# Fitting a minibinder to an aminoglycoside adenylyltransferase

This site on a bacterial aminoglycoside adenylyltransferase mixes aspartates and glutamates with tyrosines and small greasy patches. Carboxylates give up their water reluctantly, so a binder that covers them must supply well-placed partners while also fitting the rings between them. All structures and effects here are computed, by comparing modelled interfaces, and none is measured.

Target sequence: MNDLHIELIHQLFAASDKINLPLWLQGGWAIDAKLHRITREHEDIDIAYPGDRHAEFLCLLHAFGCVITEQTSYGFLAQSQGILLDCEPCVRIADDYELEGLPPGTCPLEPNGTLGGKLVRCTSWEAILWDYFYYLEEVPQSEWRPKDFHSFALAKDSFGEAATHNLHEQFKRLY

Starting binder, 64 residues: FFKPDFSQFRSRGPHNPYRMQRFERYLLRELHRKDIDEEEREEIEEELEEFEEFMEEYREEEEQ

Here is the predicted structure of the unmutated complex.
Amino acid sequence: MNDLHIELIHQLFAASDKINLPLWLQGGWAIDAKLHRITREHEDIDIAYPGDRHAEFLCLLHAFGCVITEQTSYGFLAQSQGILLDCEPCVRIADDYELEGLPPGTCPLEPNGTLGGKLVRCTSWEAILWDYFYYLEEVPQSEWRPKDFHSFALAKDSFGEAATHNLHEQFKRLY
Amino acid sequence: FFKPDFSQFRSRGPHNPYRMQRFERYLLRELHRKDIDEEEREEIEEELEEFEEFMEEYREEEEQ
């Protein structure tokens, strides 16, 4: 299943680049891409896209057989051949793109990961870790799946222990 | 089997739109688990309905 996910990611990101529509991997695939290796089997693909170009993104999804299945409070879900896509719009702020409610620098324009030997854009480590901080508060760790512990540990290792602690203290002040 | 619990979410401190969006994403992630059974699905769907009612109330209070 990972090979099918990678192929779809490459197709979407290549087509989006042709129309200057930046996309960012989020979640588990972003972690793997930023680590430059596949660390587990993935169940879905999390994508951030420019919200002011929503219609263009929908056209691109439809061109690759993706069908919107559900509207959410933060974006929408789509599916193609059993692959779940979880899509969230980011906002344009001057020359940058940001996901709301996260520390600045969430959606860097310079590709910062690799997947299957190709460069891809991913959200920042800060954005990834901030979501895990919410998960720590909202979901008791007795309910975490093994992949959640593993992925969280990888993100903390990569960002650094001291930097993670400082970010978590910032989260606690705002939470 | 672990069940998300909206009652616990609702009882925790101040709410903001991003926190609520992330909790919805967690419920949807669990709903779309490949190993989910019908009982789990029904329970998560009930939690999502309660969560959506809470979101509507929150939005109405913010507009006032």

Every substitution is in the binder. Each trial modifies, and is judged against, the incumbent, meaning the best design so far.

## The N-terminal segment and helix 2

Problem 1. Binder K3, in the N-terminal loop, grazes target E143. Explain what K3→F does to predicted binding.

Solution. It leaves it about unchanged, and the incumbent stays. F3 finds no lasting partner, suggesting that this position contributes little.

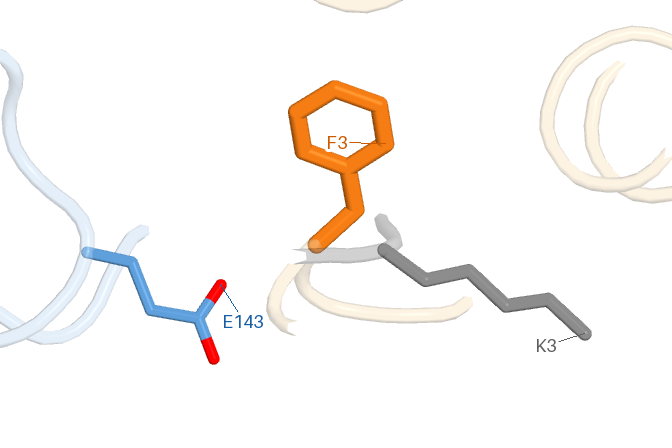
K3→F near target E143, with the old side chain gray, the new one orange and target residues blue. Here and below, any dashes link polar atoms that lie close in one sampled model; the text follows the consensus of the predictions, so the two can differ.

Problem 2. In helix 2, binder Y18 lies against target E100, G101, L102 and Y134 and hydrogen-bonds to D131. Binder R22 forms salt bridges with target E88 and D131. Does Y18→D + R22→W confer improved recognition?

Solution. No, predicted recognition worsens greatly, and the model cannot place the binder reliably. Adding an acid and removing a cation beside carboxylates probably hurts, though the two effects cannot be separated.

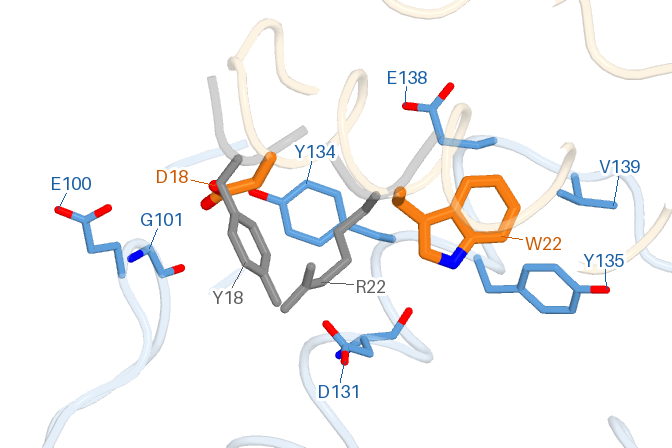
Y18→D + R22→W, laid onto the earlier pose, near target E100, G101, D131 and Y134.

Problem 3. Binder loop residue F2 rests on target E143, while R29 in helix 2 has no stable partner. Tell me whether F2→H + R29→I affects predicted binding.

Solution. It seems to: binding weakens sharply in the model, leaving no trustworthy pose. Histidine offers less greasy surface and isoleucine removes a positive charge, so either could be responsible.

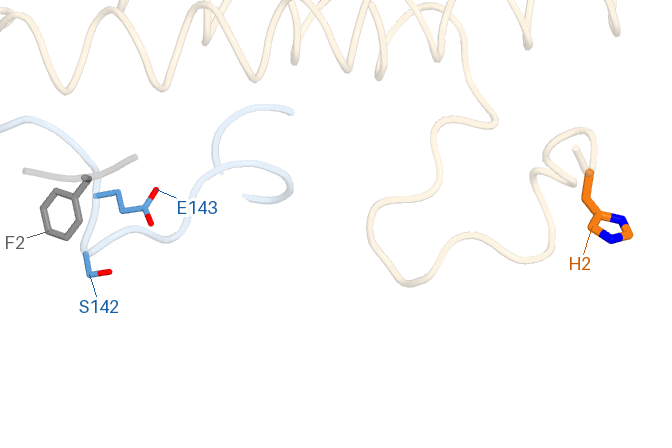
F2→H, laid onto the earlier pose, near target S142 and E143.

Problem 4. Binder loop residue R12 pairs with target E138 and hydrogen-bonds to the E137 backbone. Binder E24, in helix 2, sits against target T72 and S73, hydrogen-bonding to the serine's side chain and backbone. Does binding survive R12→F + E24→Y intact?

Solution. No, it is predicted to weaken greatly, and the pose becomes uncertain. The rings probably cannot reproduce those polar contacts.

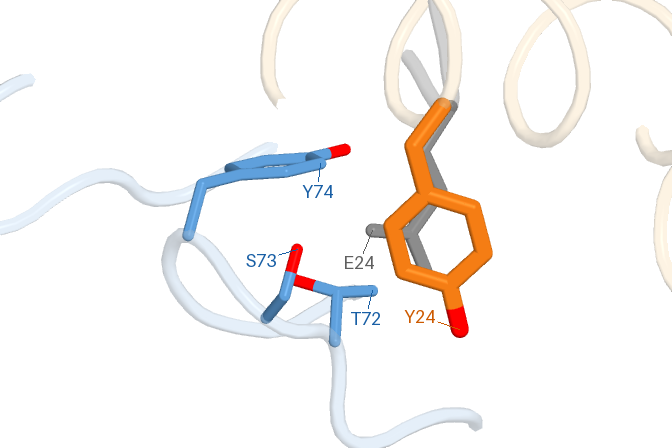
E24→Y beside target T72, S73 and Y74.

Problem 5. Binder F9, in helix 1, leans on target E138. Explain what F9→Y does to predicted binding.

Solution. It enhances it, and this design becomes the incumbent. Y9 keeps the packing and adds a hydrogen bond to E138, the likely benefit of its hydroxyl. Binder R19 and F23 also settle against E138, although R12 loses its backbone bond to target E137.

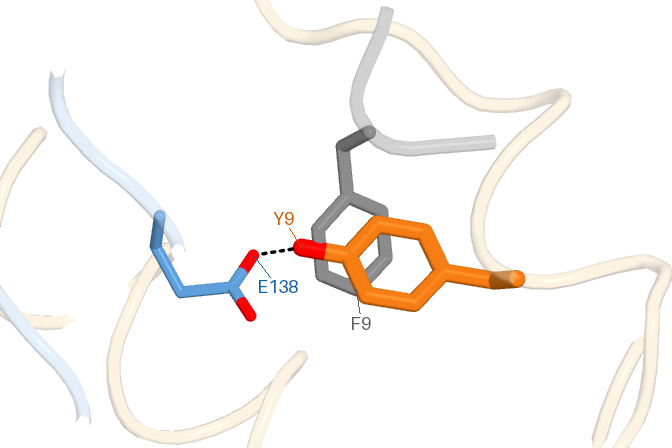
F9→Y at target E138, with the old binder laid onto the new pose.

## The middle of helix 2

Problem 6. Binder Q21 lies against target S73 and Y74. Does Q21→T confer improved recognition?

Solution. No, predicted recognition worsens. T21 touches the same residues, so local contacts do not explain the loss. A short, β-branched side chain may suit this helical position less well.

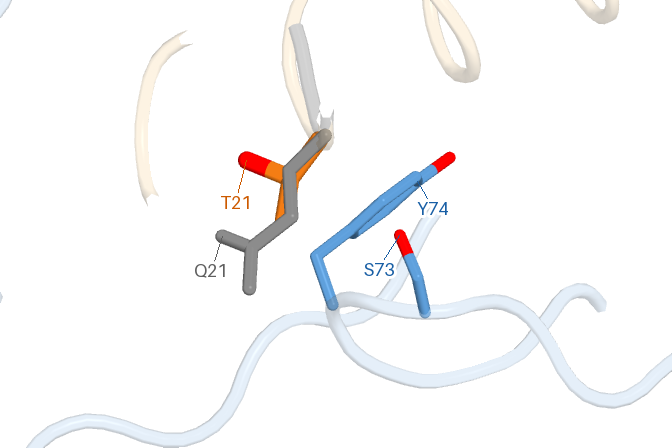
Q21→T beside target S73 and Y74.

Problem 7. Binder Q21 still meets target S73 and Y74, and in the incumbent R29 now forms a salt bridge with target D46. Tell me whether Q21→K + R29→H affects predicted binding.

Solution. It seems to: modelled binding weakens. K21 keeps the same neighbours, while H29 hydrogen-bonds to target D46 and D86. A mostly neutral histidine may be a poor exchange for a cation, but K21 could share the blame.

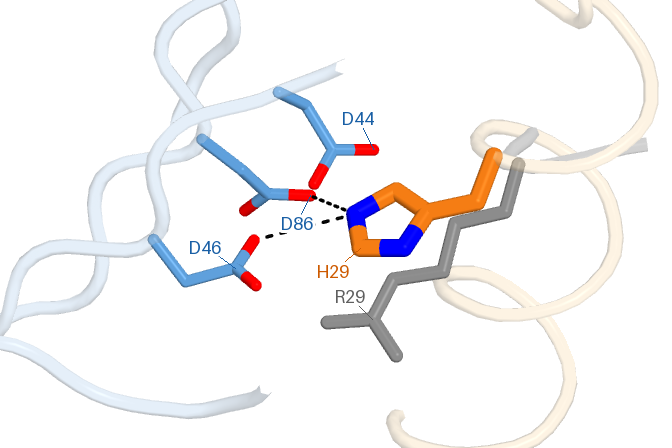
R29→H near target D44, D46 and D86.

Problem 8. Binder loop residue P4 makes no lasting contact. Binder R25 rests on target Y74 and pairs with E88 and D131. Does binding survive P4→K + R25→K intact?

Solution. Yes, and it is predicted to improve, so both substitutions enter the incumbent. K4 reaches target E138, forming a salt bridge and a hydrogen bond to its backbone. K25 stays on Y74 but switches to target D46 and D86. The gain may come from engaging more of the acidic surface, though neither lysine is tested alone.

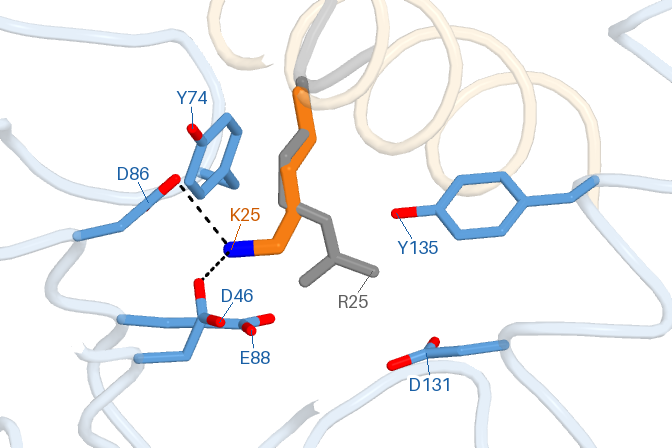
R25→K among target D46, Y74, D86, E88 and D131.

Problem 9. Binder E24 lies along target T72, S73 and Y74, hydrogen-bonding to S73, and binder H32 touches target L84. Explain what E24→K + H32→N does to predicted binding.

Solution. It impairs it severely, and no dependable pose emerges. Lysine cannot accept hydrogen bonds as glutamate does, and asparagine offers L84 less surface. Together with trial 4, this suggests that E24 matters, without isolating it.

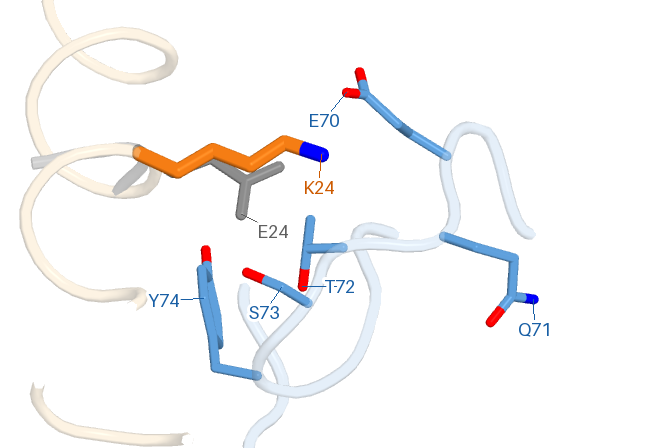
E24→K beside the target stretch from E70 to Y74.

Problem 10. Binder R22 bridges target E88 and D131 and lies against Y134. Binder R29 now only brushes target D44. Does R22→M + R29→H confer improved recognition?

Solution. No, predicted recognition is far worse, with no convincing placement. Methionine has length but no charge. Since H29 permits a pose in trial 7, the loss of R22's salt bridges is the likelier cause.

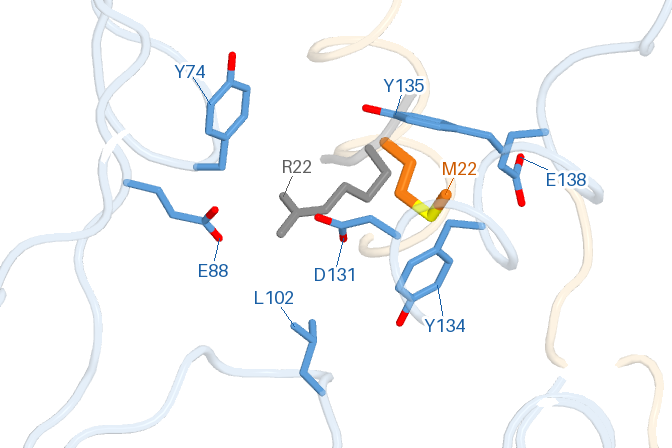
R22→M, laid onto the earlier pose, near target E88, D131 and Y134.

## The far end of helix 2, and helix 3

Problem 11. Binder Y26 rests on target V139, and binder E30 pairs with target R145. Tell me whether Y26→Q + E30→K affects predicted binding.

Solution. It seems to: binding weakens in the model. Q26 lies against target Y135 and V139, and K30 turns to target E143. That new salt bridge may not repay losing the old one and placing a cation near R145, but the ring's removal is a possible cause too.

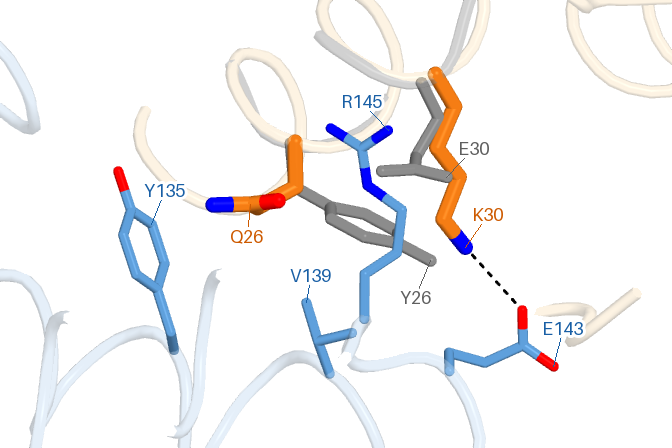
Y26→Q + E30→K near target Y135, V139, E143 and R145.

Problem 12. Binder R29 brushes target D44, and binder E52, in helix 3, sits near the like-charged target E70. Does binding survive R29→K + E52→R intact?

Solution. Yes, and the prediction improves, making this the incumbent. K29 forms salt bridges with target D44, D46 and D86, while binder K25 gives up D86. R52 turns repulsion from E70 into a salt bridge. Both changes plausibly improve the charge match, and their shares are unknown.

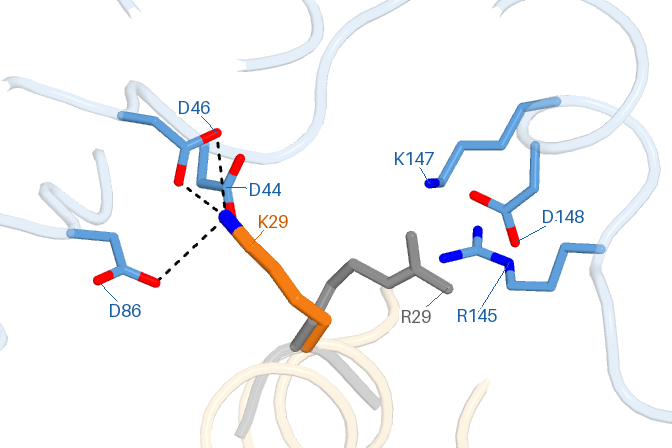
R29→K facing target D44, D46 and D86.

## Around the rim and centre of the interface

Problem 13. Binder F2 now covers target V139, P140 and E143. Binder R19, in helix 2, lies on target Y134 and pairs with E138. Explain what F2→H + R19→G does to predicted binding.

Solution. It impairs it. H2 only skims E143, and G19 scarcely reaches Y134 or E138. Lost packing and a lost salt bridge probably matter, and glycine may loosen the helix. Both trials containing H2 lose, though each has another substitution.

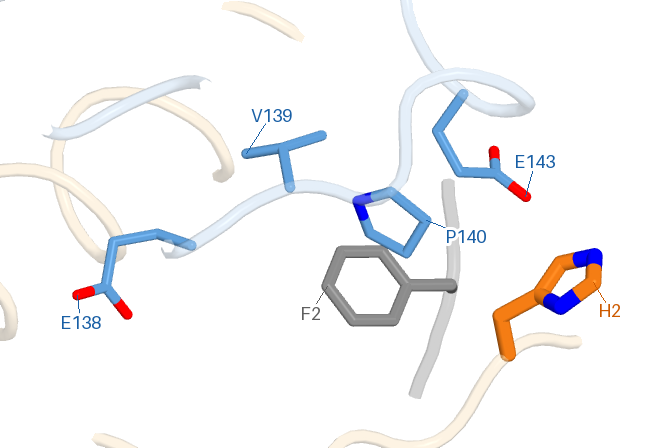
F2→H near target V139, P140 and E143.

Problem 14. Binder H15, early in helix 2, touches target Y175. Does H15→E confer improved recognition?

Solution. No; predicted recognition is essentially unaffected, and the incumbent stays. E15 grazes target L174, while binder R19 gains a hydrogen bond to Y175, perhaps compensating for the lost contact.

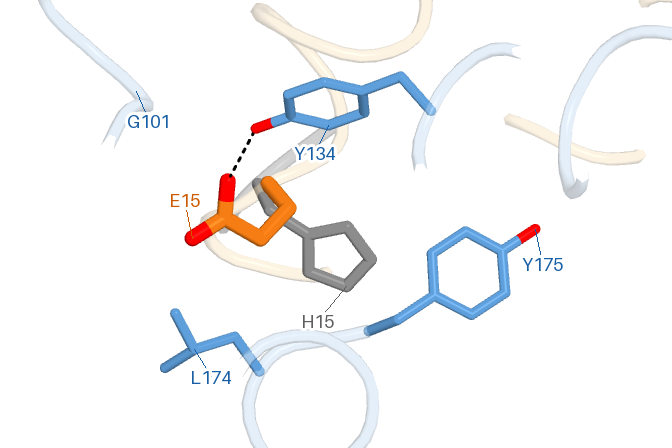
H15→E near target L174 and Y175.

Problem 15. Binder H32 touches target L84. Tell me whether H32→Y affects predicted binding.

Solution. It doesn't appear to, and H32 is retained. Y32 keeps L84, adds target L77 and hydrogen-bonds to target E70. Binder R12 meanwhile loses its salt bridge with target E137, which may offset these gains.

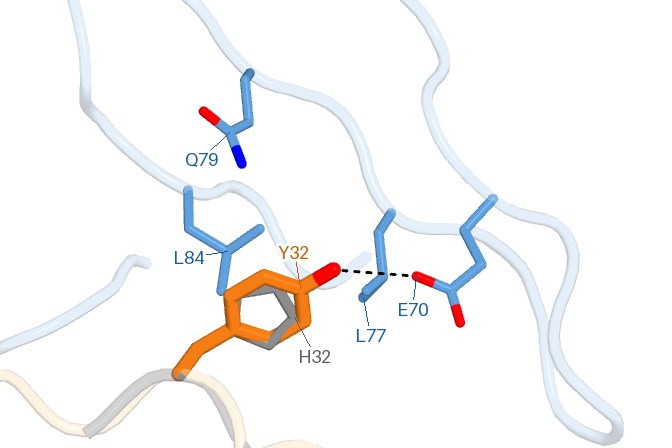
H32→Y among target E70, L77, Q79 and L84.

Problem 16. Binder R22 pairs with target E88 and D131, while binder loop residue R33 lies against the like-charged target R145. Does binding survive R22→G + R33→P intact?

Solution. No, predicted binding weakens drastically and the pose is unresolved. Glycine and proline can both disturb the backbone. Still, every trial that removes R22 ends this way, which points to its salt bridges.

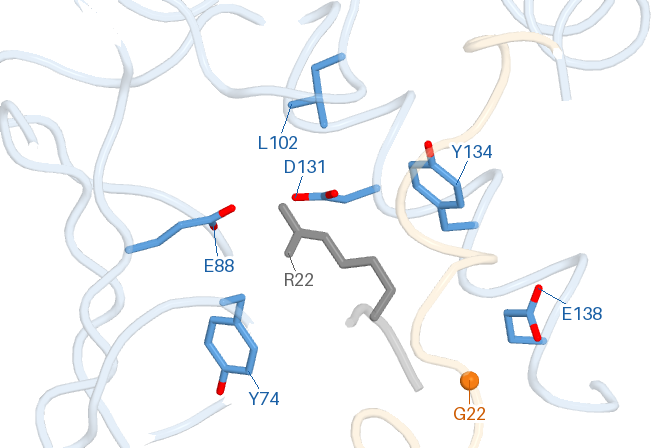
R22→G, laid onto the earlier pose, near target E88, D131 and Y134.

Problem 17. Binder F23, in helix 2, grazes target E138, and binder E45, in helix 3, has no lasting partner. Explain what F23→Y + E45→R does to predicted binding.

Solution. It leaves it much the same, and neither substitution is kept. Y23 only skims target E138 and V139, and R45 finds no partner. Extra positive charge apparently achieves little without an acid to pair with.

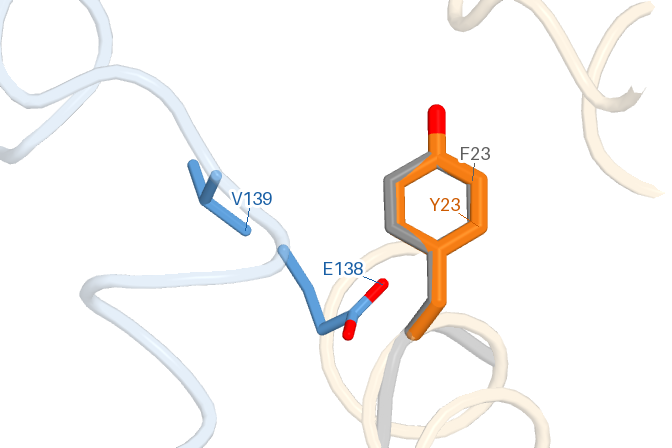
F23→Y near target E138 and V139.

Problem 18. In helix 2, binder Y26 rests on target Y135 and V139, and binder L28 on target T72, Y74 and L77. Does Y26→Q + L28→M confer improved recognition?

Solution. No; predicted recognition holds about level, so the incumbent stays. Q26 keeps both neighbours, and M28 lies against target E70 and L77. This tolerance of Q26 makes E30→K the stronger suspect in trial 11, although the backgrounds differ.

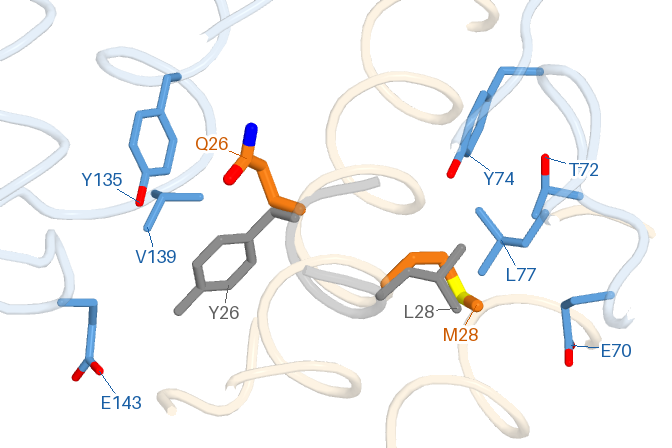
Y26→Q + L28→M near target E70, L77, Y135 and V139.

Problem 19. Binder F23 makes only glancing contact with target E138. Tell me whether F23→M affects predicted binding.

Solution. It seems to: modelled binding weakens. M23 presses on target E138 and V139, yet binder F2 loses V139 and P140. Since tyrosine is tolerated at 23, a ring there may help position the N-terminal loop.

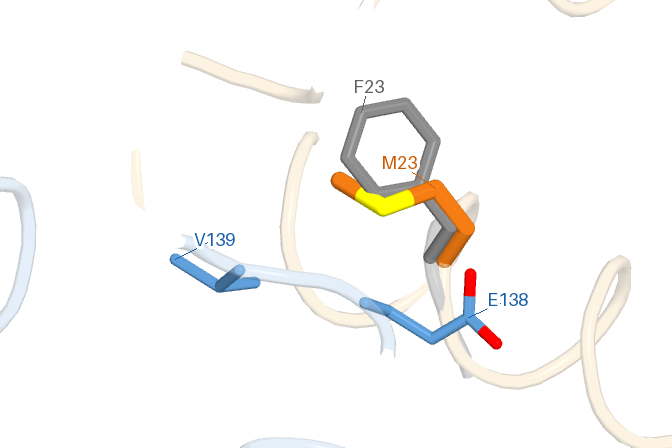
F23→M near target E138 and V139.

## The whole interface

The best design comes from trial 12 and carries P4→K, F9→Y, R25→K, R29→K and E52→R. Its modelled interface is confident, and it is predicted to bind far better than the starting binder.

Final binder: FFKKDFSQYRSRGPHNPYRMQRFEKYLLKELHRKDIDEEEREEIEEELEEFREFMEEYREEEEQ

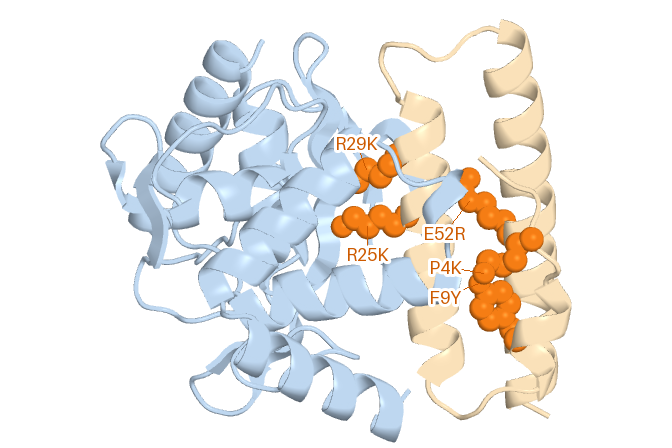
The final complex, with the target pale blue, the binder pale orange and side chains that differ from the start shown as orange spheres.

The predictions favor cations placed directly against the target's acids. Binder R22 serves target E88 and D131, K25 and K29 address the D44, D46 and D86 cluster, and R52 meets E70. Target E138 takes binder K4, R19 and the hydroxyl of Y9, the only improvement demonstrated by a lone substitution.

Beyond these charges, the predictions favor a hydrogen-bond acceptor at binder position 24 for target S73, with glutamine beside it at 21. They also favor rings at 2, against target V139 and P140, at 18, against Y134, and at 23. Evidence for positions 2, 18 and 24 comes only from paired substitutions. Positions 3, 15, 26, 28 and 45 look more permissive, and 32 accepts tyrosine.

The models argue against removing R22, replacing E24 or putting a cation at 30, near target R145. Added contacts alone are a poor guide, because a side chain can gain neighbours while another part of the binder loses its own.